The target is a STAS/SEC14 domain-containing protein from Hymenobacter.

Target sequence: MVQRTLNSDPYLTLTYDPDHDWLYADWHGQVDSEDVMTGSVNLLNALRRAQCAKVLNNNTNLSGLWADAAIWGAEELLPKLYEAGCRYFAWVYSPETYSRLSTEIIIEHTRAGIVIRTFDDLDAAGTWLDQVQPAPQFEAHTQA

Starting nanobody, numbered sequentially along the chain: EVQLVESGGGLVQAGGSLRLSCVASGISIKYSLMAWYRQPPGNERDWVATIILKYTRYADSVKGRFTVSRDNAKNTLYLQMNSLEPEDTATYYCWDQLDDIWGQGTLVTVSS

Predicted complex (target, then binder):
């Protein structure tokens, strides 16, 4: 299976991994809130097309403060990701302090049903994401 | 049900102005990433402008001439186009990127 690049922004590369059936989001460079909001919507639309339940989100090479995007992401984006079928979201922290703080804001504010787990190491994130069981066919609810 | 409807296109002389509207039904655009794109005759769609919250961005070719705005009470996205050039001739589309919904387009023709 060949990994396919779904989108390219100056600060975000999106790749569907057919071997692991996840969307890989590789963020890089110095970003502000507008960059993060735009890139996150591109991520959502890529997930809609890929129709996978898993996102591997890599902030290792990301820097910048994006607090407005974090609040918006928790309230507006993550519910849309869940609606689109996302169930597991592995989040690899940036080593940069302000970008880590922005990640913590999303996690604190989220109400979406996505299982989000944070990591300092990309390999650990990938290992966890391989082990979790996607459940979208069991998301269809029985009639009462 | 859920739709975006553009209006305000037409024929205008070079140097003139137009304001395009995109009215949303069945969804709110208040917190969405909204965009204007345009498709010149025989070409691909090109990005024009984006708005989310208070943040706006513009393609280099329209900076200083075009202004994107949103009226949340009317659930309407606007594009104010000033100092129009023949190269601005295109069908203009609005896109609700968060909801992944496109309008049907409105034609703008700028004559010399």
């Amino acid at each position: 299976m060949v990994q396919r690049t779904l989108n390219s922004d100056p600060y975000l590369t999106l790749t569907y991994d057919p071997d692991h059936d996840w969307l890989y989001a590789d963020w890089h460079g110095q970003v502000d809130s507008e960059d993060v909001m735009t890139g996150s919507v591109n991520l959502l639309n890529a997930l809609r097309r890929a129709q996978c339940a898993k996102v591997l989100n890599n902030n290792t090479n990301l820097s910048g403060l994006w607090a407005d995007a974090a609040i918006w992401g928790a309230e507006e984006l993550l519910p849309k990701l869940y609606e689109a079928g996302c169930r597991y979201f592995a989040w690899v922290y940036s080593p940069e302090t302000y970008s880590r703080l922005s990640t913590e804001i999303i996690i604190e504010h989220t109400r979406a049903g996505i299982v989000i787990r944070t990591f300092d190491d990309l390999d650990a994130a990938g290992t966890w994401l391989d082990q979790v069981q996607p459940a979208p066919q069991f998301e269809a609810h029985t009639q009462a | 049900e859920v739709q975006l409807v553009e209006s305000g296109g037409g024929l205008v002389q070079a140097g003139g102005s137009l304001r395009l509207s995109c009215v949303a039904s069945g969804i709110s655009i208040k917190y969405s990433l909204m965009a204007w794109y345009r498709q010149p005759p025989g070409n691909e769609r090109d990005w024009v402008a984006t708005i989310i919250l208070k943040y706006t961005r513009y393609a280099d070719s329209v900076k200083g001439r075009f202004t994107v705005s949103r009226d949340n009470a009317k659930n309407t996205l606007y594009l104010q186009m000033n100092s129009l050039e023949p190269e601005d001739t295109a069908t203009y589309y609005c896109w609700d990127q968060l909801d992944d919904i496109w309008g049907q387009g409105t034609l703008v023709t700028v004559s010399s």

All structures and binding effects described here were computed, and only experiments could confirm them.

## Round 1: Tyr55→Lys

Predicted affinity rose with Tyr55→Lys, in the binder's CDR2. The tyrosine had rested against target Glu34 and Met37 and hydrogen-bonded to Asp68. Lysine kept only the Glu34 contact but formed salt bridges with target Asp32 and Asp35, so its positive charge probably suited this acidic patch. The binder also shifted, gaining and losing contacts elsewhere, which may have contributed. This design became the current lead.

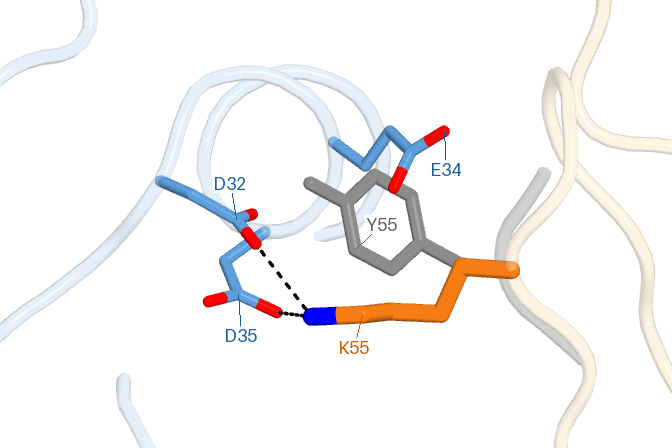
Tyr55→Lys near target Asp32, Glu34 and Asp35, with the old binder laid onto the new pose, the old side chain gray, the new one orange and target residues blue. Each close-up shows one of several predicted models, with close polar atoms joined by dashes; some don't hold up in repeat predictions, and the text doesn't count them.

## Round 2: Asp100→Glu

For Asp100→Glu in CDR3, the predicted effect was strongly negative. The aspartate had lain against target Arg48, but with glutamate the binder could not be placed reliably. The charge was unchanged, so the extra methylene group may have been hard to accommodate.

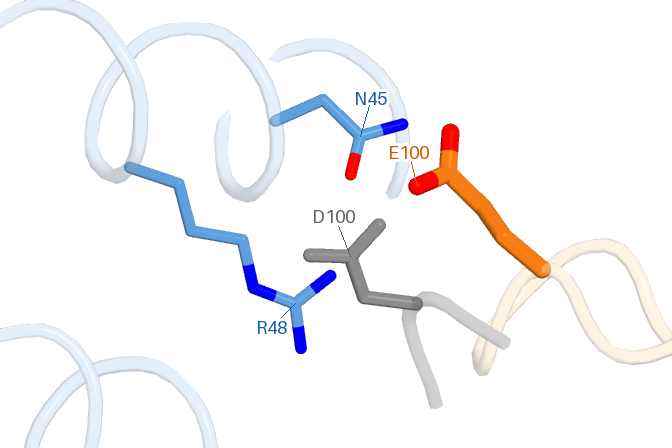
Asp100→Glu beside target Asn45 and Arg48.

## Round 3: Leu33→Phe

The CDR1 mutation Leu33→Phe made predicted affinity fall sharply. Leucine had sat against Thr38 and Val41 on a target helix, whereas the mutant yielded no dependable model of the complex. Phenylalanine is also hydrophobic, but its broad, rigid ring may have needed more room than this surface offered.

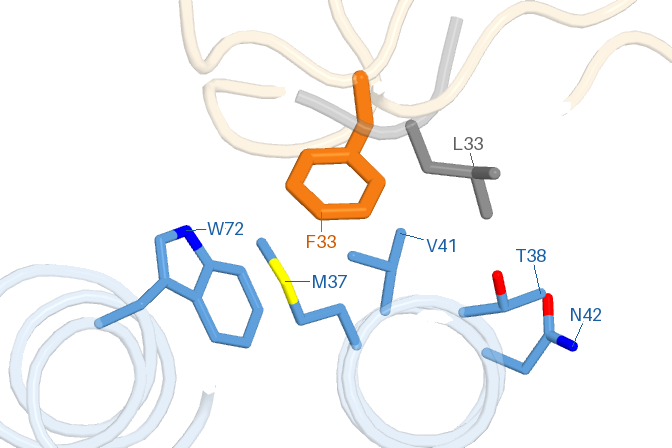
Leu33→Phe with target Met37, Thr38, Val41, Asn42 and Trp72.

## Round 4: Leu98→Ile

With Leu98→Ile in CDR3, predicted affinity fell. Leucine had touched target Lys80 and made a backbone hydrogen bond to Arg48. Isoleucine kept both and also reached Val41 and Trp72, but binder Arg57 lost its salt bridge with target Asp35. Branching closer to the backbone may have altered how the binder sat, at a cost that the added contacts did not repay.

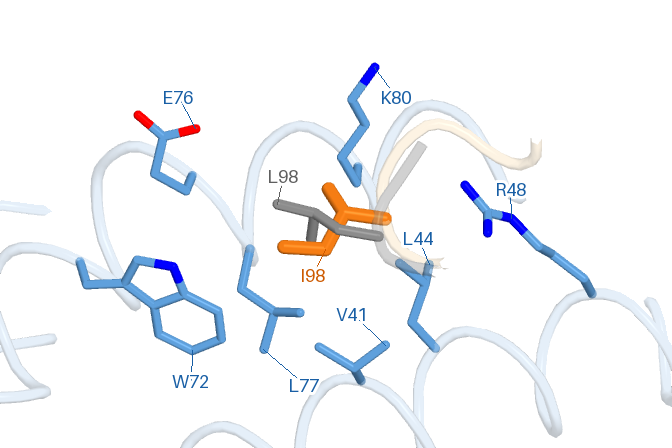
Leu98→Ile among target Val41, Leu44, Arg48, Trp72, Glu76, Leu77 and Lys80.

## Round 5: Leu53→Val

Leu53→Val, in CDR2, left predicted affinity essentially unchanged. The smaller valine met target Glu34 and Met37 just as leucine had, suggesting that these contacts did not need leucine's full length. Binder Trp95 and Asp100 lost touch with target Asn45 and Arg48, respectively, at no evident cost. The current lead kept its leucine.

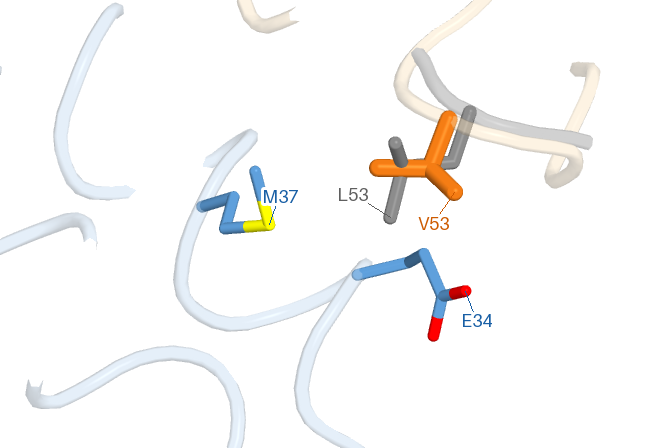
Leu53→Val next to target Glu34 and Met37.

## Round 6: Leu98→Met

The predicted effect of Leu98→Met was negative. Methionine retained leucine's contacts with target Arg48 and Lys80 and spread across Val41, Trp72, Glu76 and Leu77, while binder Asp100 drew away from Arg48. The contacts alone do not explain the decline, although holding a flexible side chain still can carry a cost. As with isoleucine, touching more of the target brought no predicted benefit.

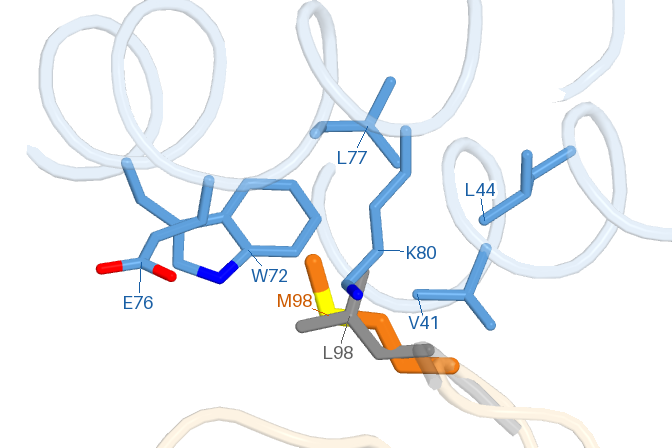
Leu98→Met among target Val41, Leu44, Trp72, Glu76, Leu77 and Lys80.

## Round 7: Leu33→Arg

Predicted affinity fell steeply after Leu33→Arg. Where leucine had covered target Thr38 and Val41, arginine left the binder's position uncertain. Burying a long, charged side chain against uncharged residues would be costly. Taken with the phenylalanine result, this suggested that the site favored a compact aliphatic residue.

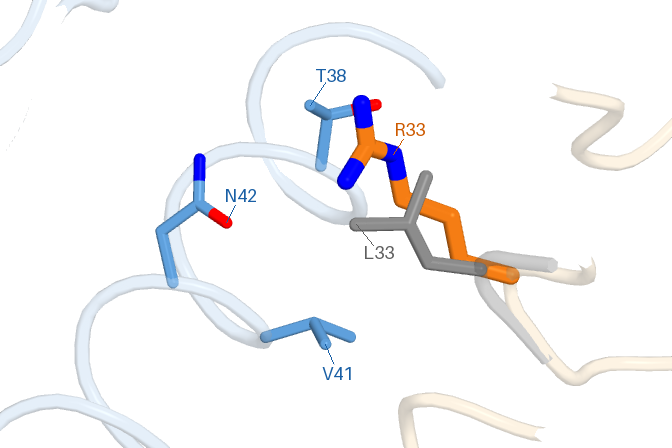
Leu33→Arg facing target Thr38, Val41 and Asn42.

## Round 8: Leu98→Phe

Leu98→Phe had a large negative predicted effect. No trustworthy arrangement of the complex emerged, so the fate of leucine's contacts with target Arg48 and Lys80 could not be followed. The aromatic ring may have been too bulky for the space between the target's helices.

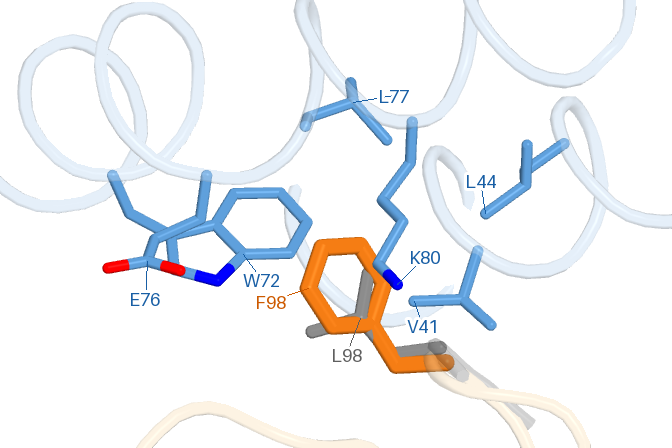
Leu98→Phe surrounded by target Val41, Leu44, Trp72, Glu76, Leu77 and Lys80.

## Round 9: Leu98→Gln

When Leu98→Gln was tried, predicted affinity fell far below that of the current lead. Leucine had settled against target Lys80, but glutamine gave no convincing binding geometry. Its polar amide was probably a poor match for nearby Val41 and Trp72. Across the variants at this position, both hydrophobicity and leucine's particular shape appeared to matter.

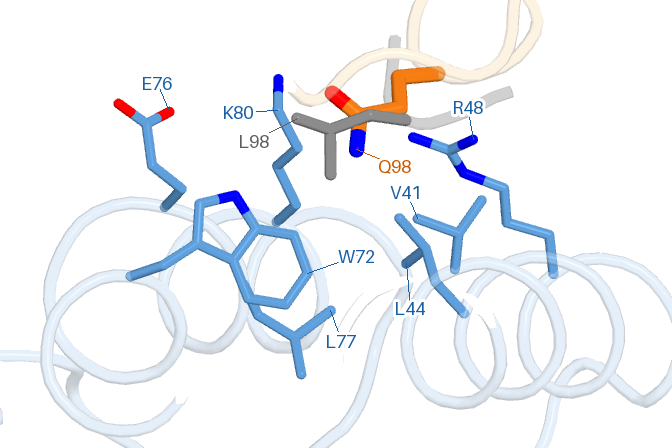
Leu98→Gln with target Val41, Leu44, Arg48, Trp72, Glu76, Leu77 and Lys80.

## Round 10: Lys55→Thr

Lys55→Thr brought a large fall in predicted affinity. Threonine stayed against target Glu34 and formed a hydrogen bond with it, but lysine's salt bridges to Asp32 and Asp35 were gone. Since neutral tyrosine had also fared worse than lysine, the likely lesson was that this acidic patch rewarded a positive charge on a long side chain.

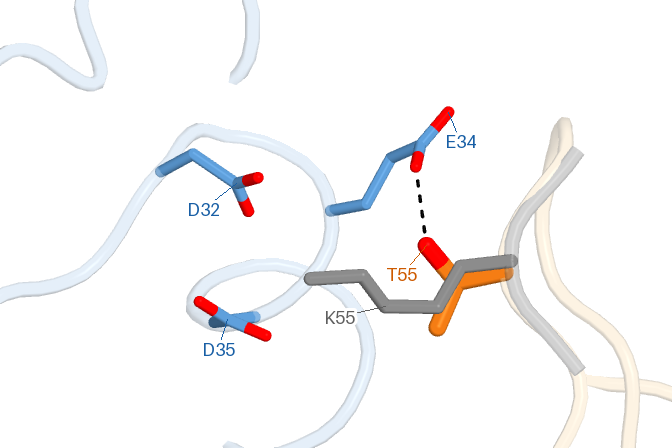
Lys55→Thr near target Asp32, Glu34 and Asp35.

## Round 11: Ile52→Leu

In CDR2, Ile52→Leu had a negative predicted effect. Leucine preserved isoleucine's contact with target Met37 and added Thr38, while binder Tyr31 and Leu98 picked up target Met37 and Trp72, respectively. However, binder Arg57 lost its salt bridge to Asp35, and binder Gln97 its backbone hydrogen bond to Asn45. The new shape seemed to trade polar interactions for less useful packing.

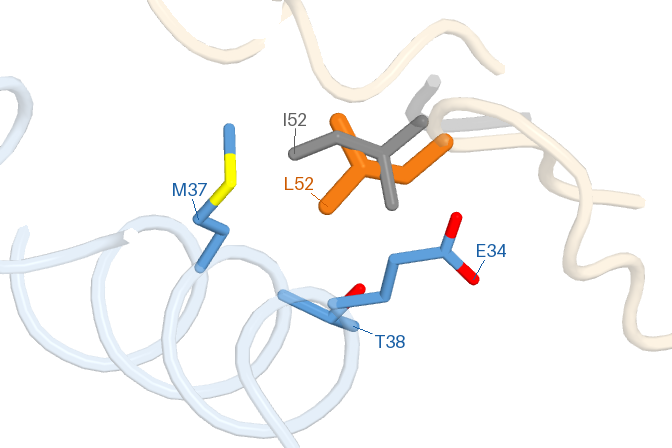
Ile52→Leu against target Glu34, Met37 and Thr38.

## Round 12: Asp99→Thr

The CDR3 mutation Asp99→Thr caused predicted affinity to fall heavily. Aspartate had formed a salt bridge with target Lys80, which neutral threonine cannot make, and the mutant's placement on the target was unresolved. That charge pair may have helped anchor the loop.

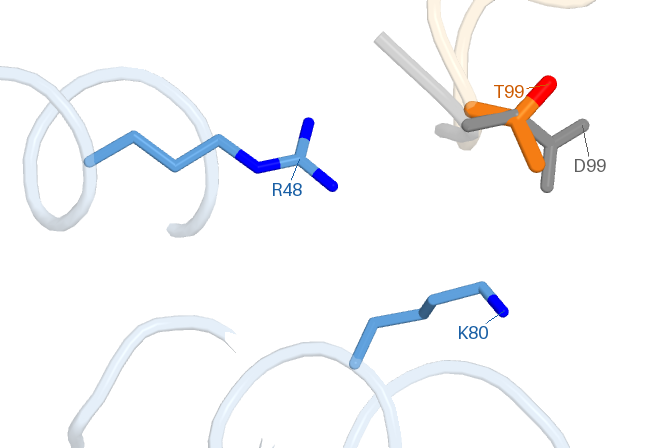
Asp99→Thr near target Arg48 and Lys80.

## Round 13: Tyr31→Arg

With Tyr31→Arg in CDR1, the predicted effect was positive. Tyrosine had leaned on target Trp72 and made a backbone hydrogen bond to it. Arginine preserved both interactions and added salt bridges with Glu75 and Glu76, probably because it pairs a long stem that can pack with a positively charged tip. Elsewhere, binder Leu98 gained contact with Trp72, and binder Lys54 lost a backbone hydrogen bond to Glu34. The mutation joined Lys55 in the current lead.

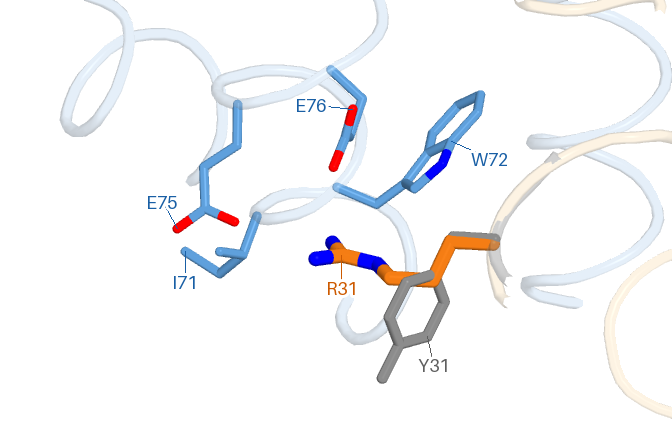
Tyr31→Arg alongside target Ile71, Trp72, Glu75 and Glu76.

## Round 14: Leu53→Phe

Leu53→Phe made predicted affinity rise. Leucine had touched target Glu34 and Met37, whereas phenylalanine lay against Met37 and Trp72, and binder Arg31 now also packed against Glu76. Aromatic rings pair well with methionine and tryptophan. Reaching Trp72, which neither leucine nor valine had done, plausibly explained the gain. Phe53 was carried into the current lead.

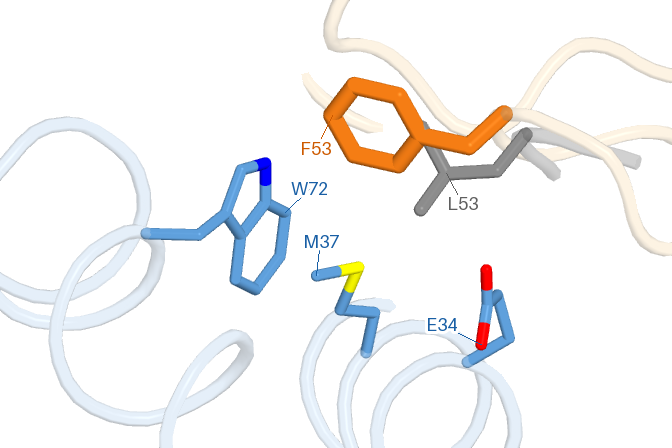
Leu53→Phe with target Glu34, Met37 and Trp72.

## Round 15: Gln97→Met

For the CDR3 mutation Gln97→Met, the predicted effect was markedly negative. Glutamine had made backbone hydrogen bonds with target Asn45 and Arg48, while methionine only rested on Val41. Contacts also rearranged around binder residues 31, 33 and 52, with Arg31 no longer packing against target Trp72. The hydrophobic side chain may have pulled the loop out of its hydrogen-bonding position, and the mutation was not kept.

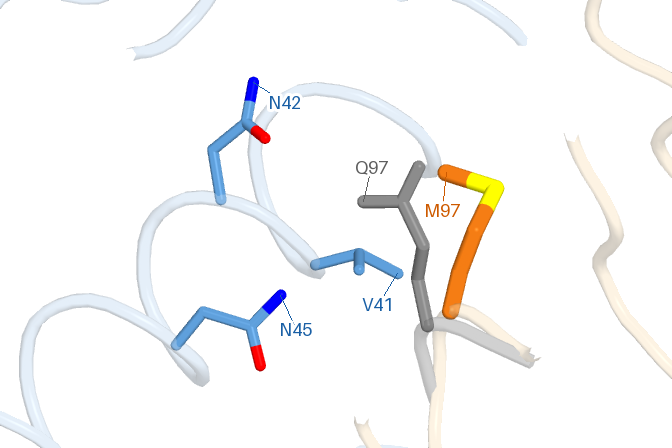
Gln97→Met beside target Val41, Asn42 and Asn45.

## The resulting design

The best design combined Tyr55→Lys, Tyr31→Arg and Leu53→Phe. Its predicted affinity was far above that of the starting nanobody, and its interface was modelled with confidence.

Final sequence: EVQLVESGGGLVQAGGSLRLSCVASGISIKRSLMAWYRQPPGNERDWVATIIFKKTRYADSVKGRFTVSRDNAKNTLYLQMNSLEPEDTATYYCWDQLDDIWGQGTLVTVSS

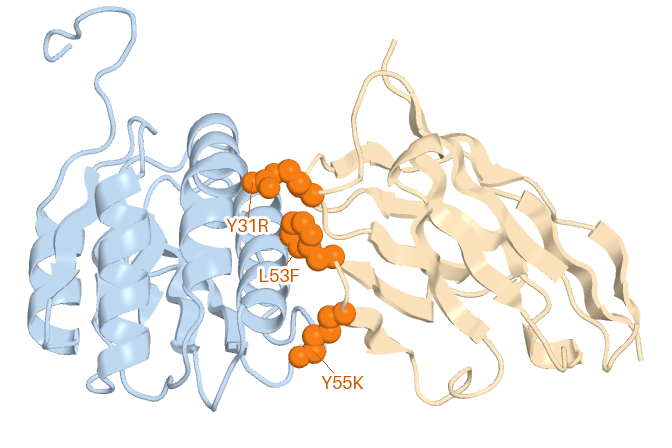
The whole final complex, with the target pale blue, the binder pale orange and the side chains that differ from the start as orange spheres.

The predictions favored a binder that covered the target's largely hydrophobic helical surface and matched the charges around it. Long, basic side chains suited the acidic patches, with binder Lys55 meeting target Asp32 and Asp35, and binder Arg31 meeting Glu75 and Glu76. Opposite the target's basic residues, aspartate was preferred, at binder position 99 for Lys80 and at position 100 for Arg48.

The hydrophobic positions each had their own preferred shape. Binder position 53 did best with an aromatic ring against target Met37 and Trp72. The predictions also favored leucine at 33 over Thr38 and Val41, isoleucine at 52 against Met37, and leucine at 98 against Trp72 and Lys80. Glutamine at 97 supported the backbone hydrogen bonds to Asn45 and Arg48.

The changes to avoid, by these predictions, were bulky or polar replacements at 33 and 98, loss of charge at 55 or 99, a longer acid at 100, and methionine at 97. Even conservative swaps at 52 and 98 lowered predicted affinity despite touching more of the target. New contacts tended to help when they matched the local chemistry and left the CDR3 hydrogen bonds and the salt bridges in place.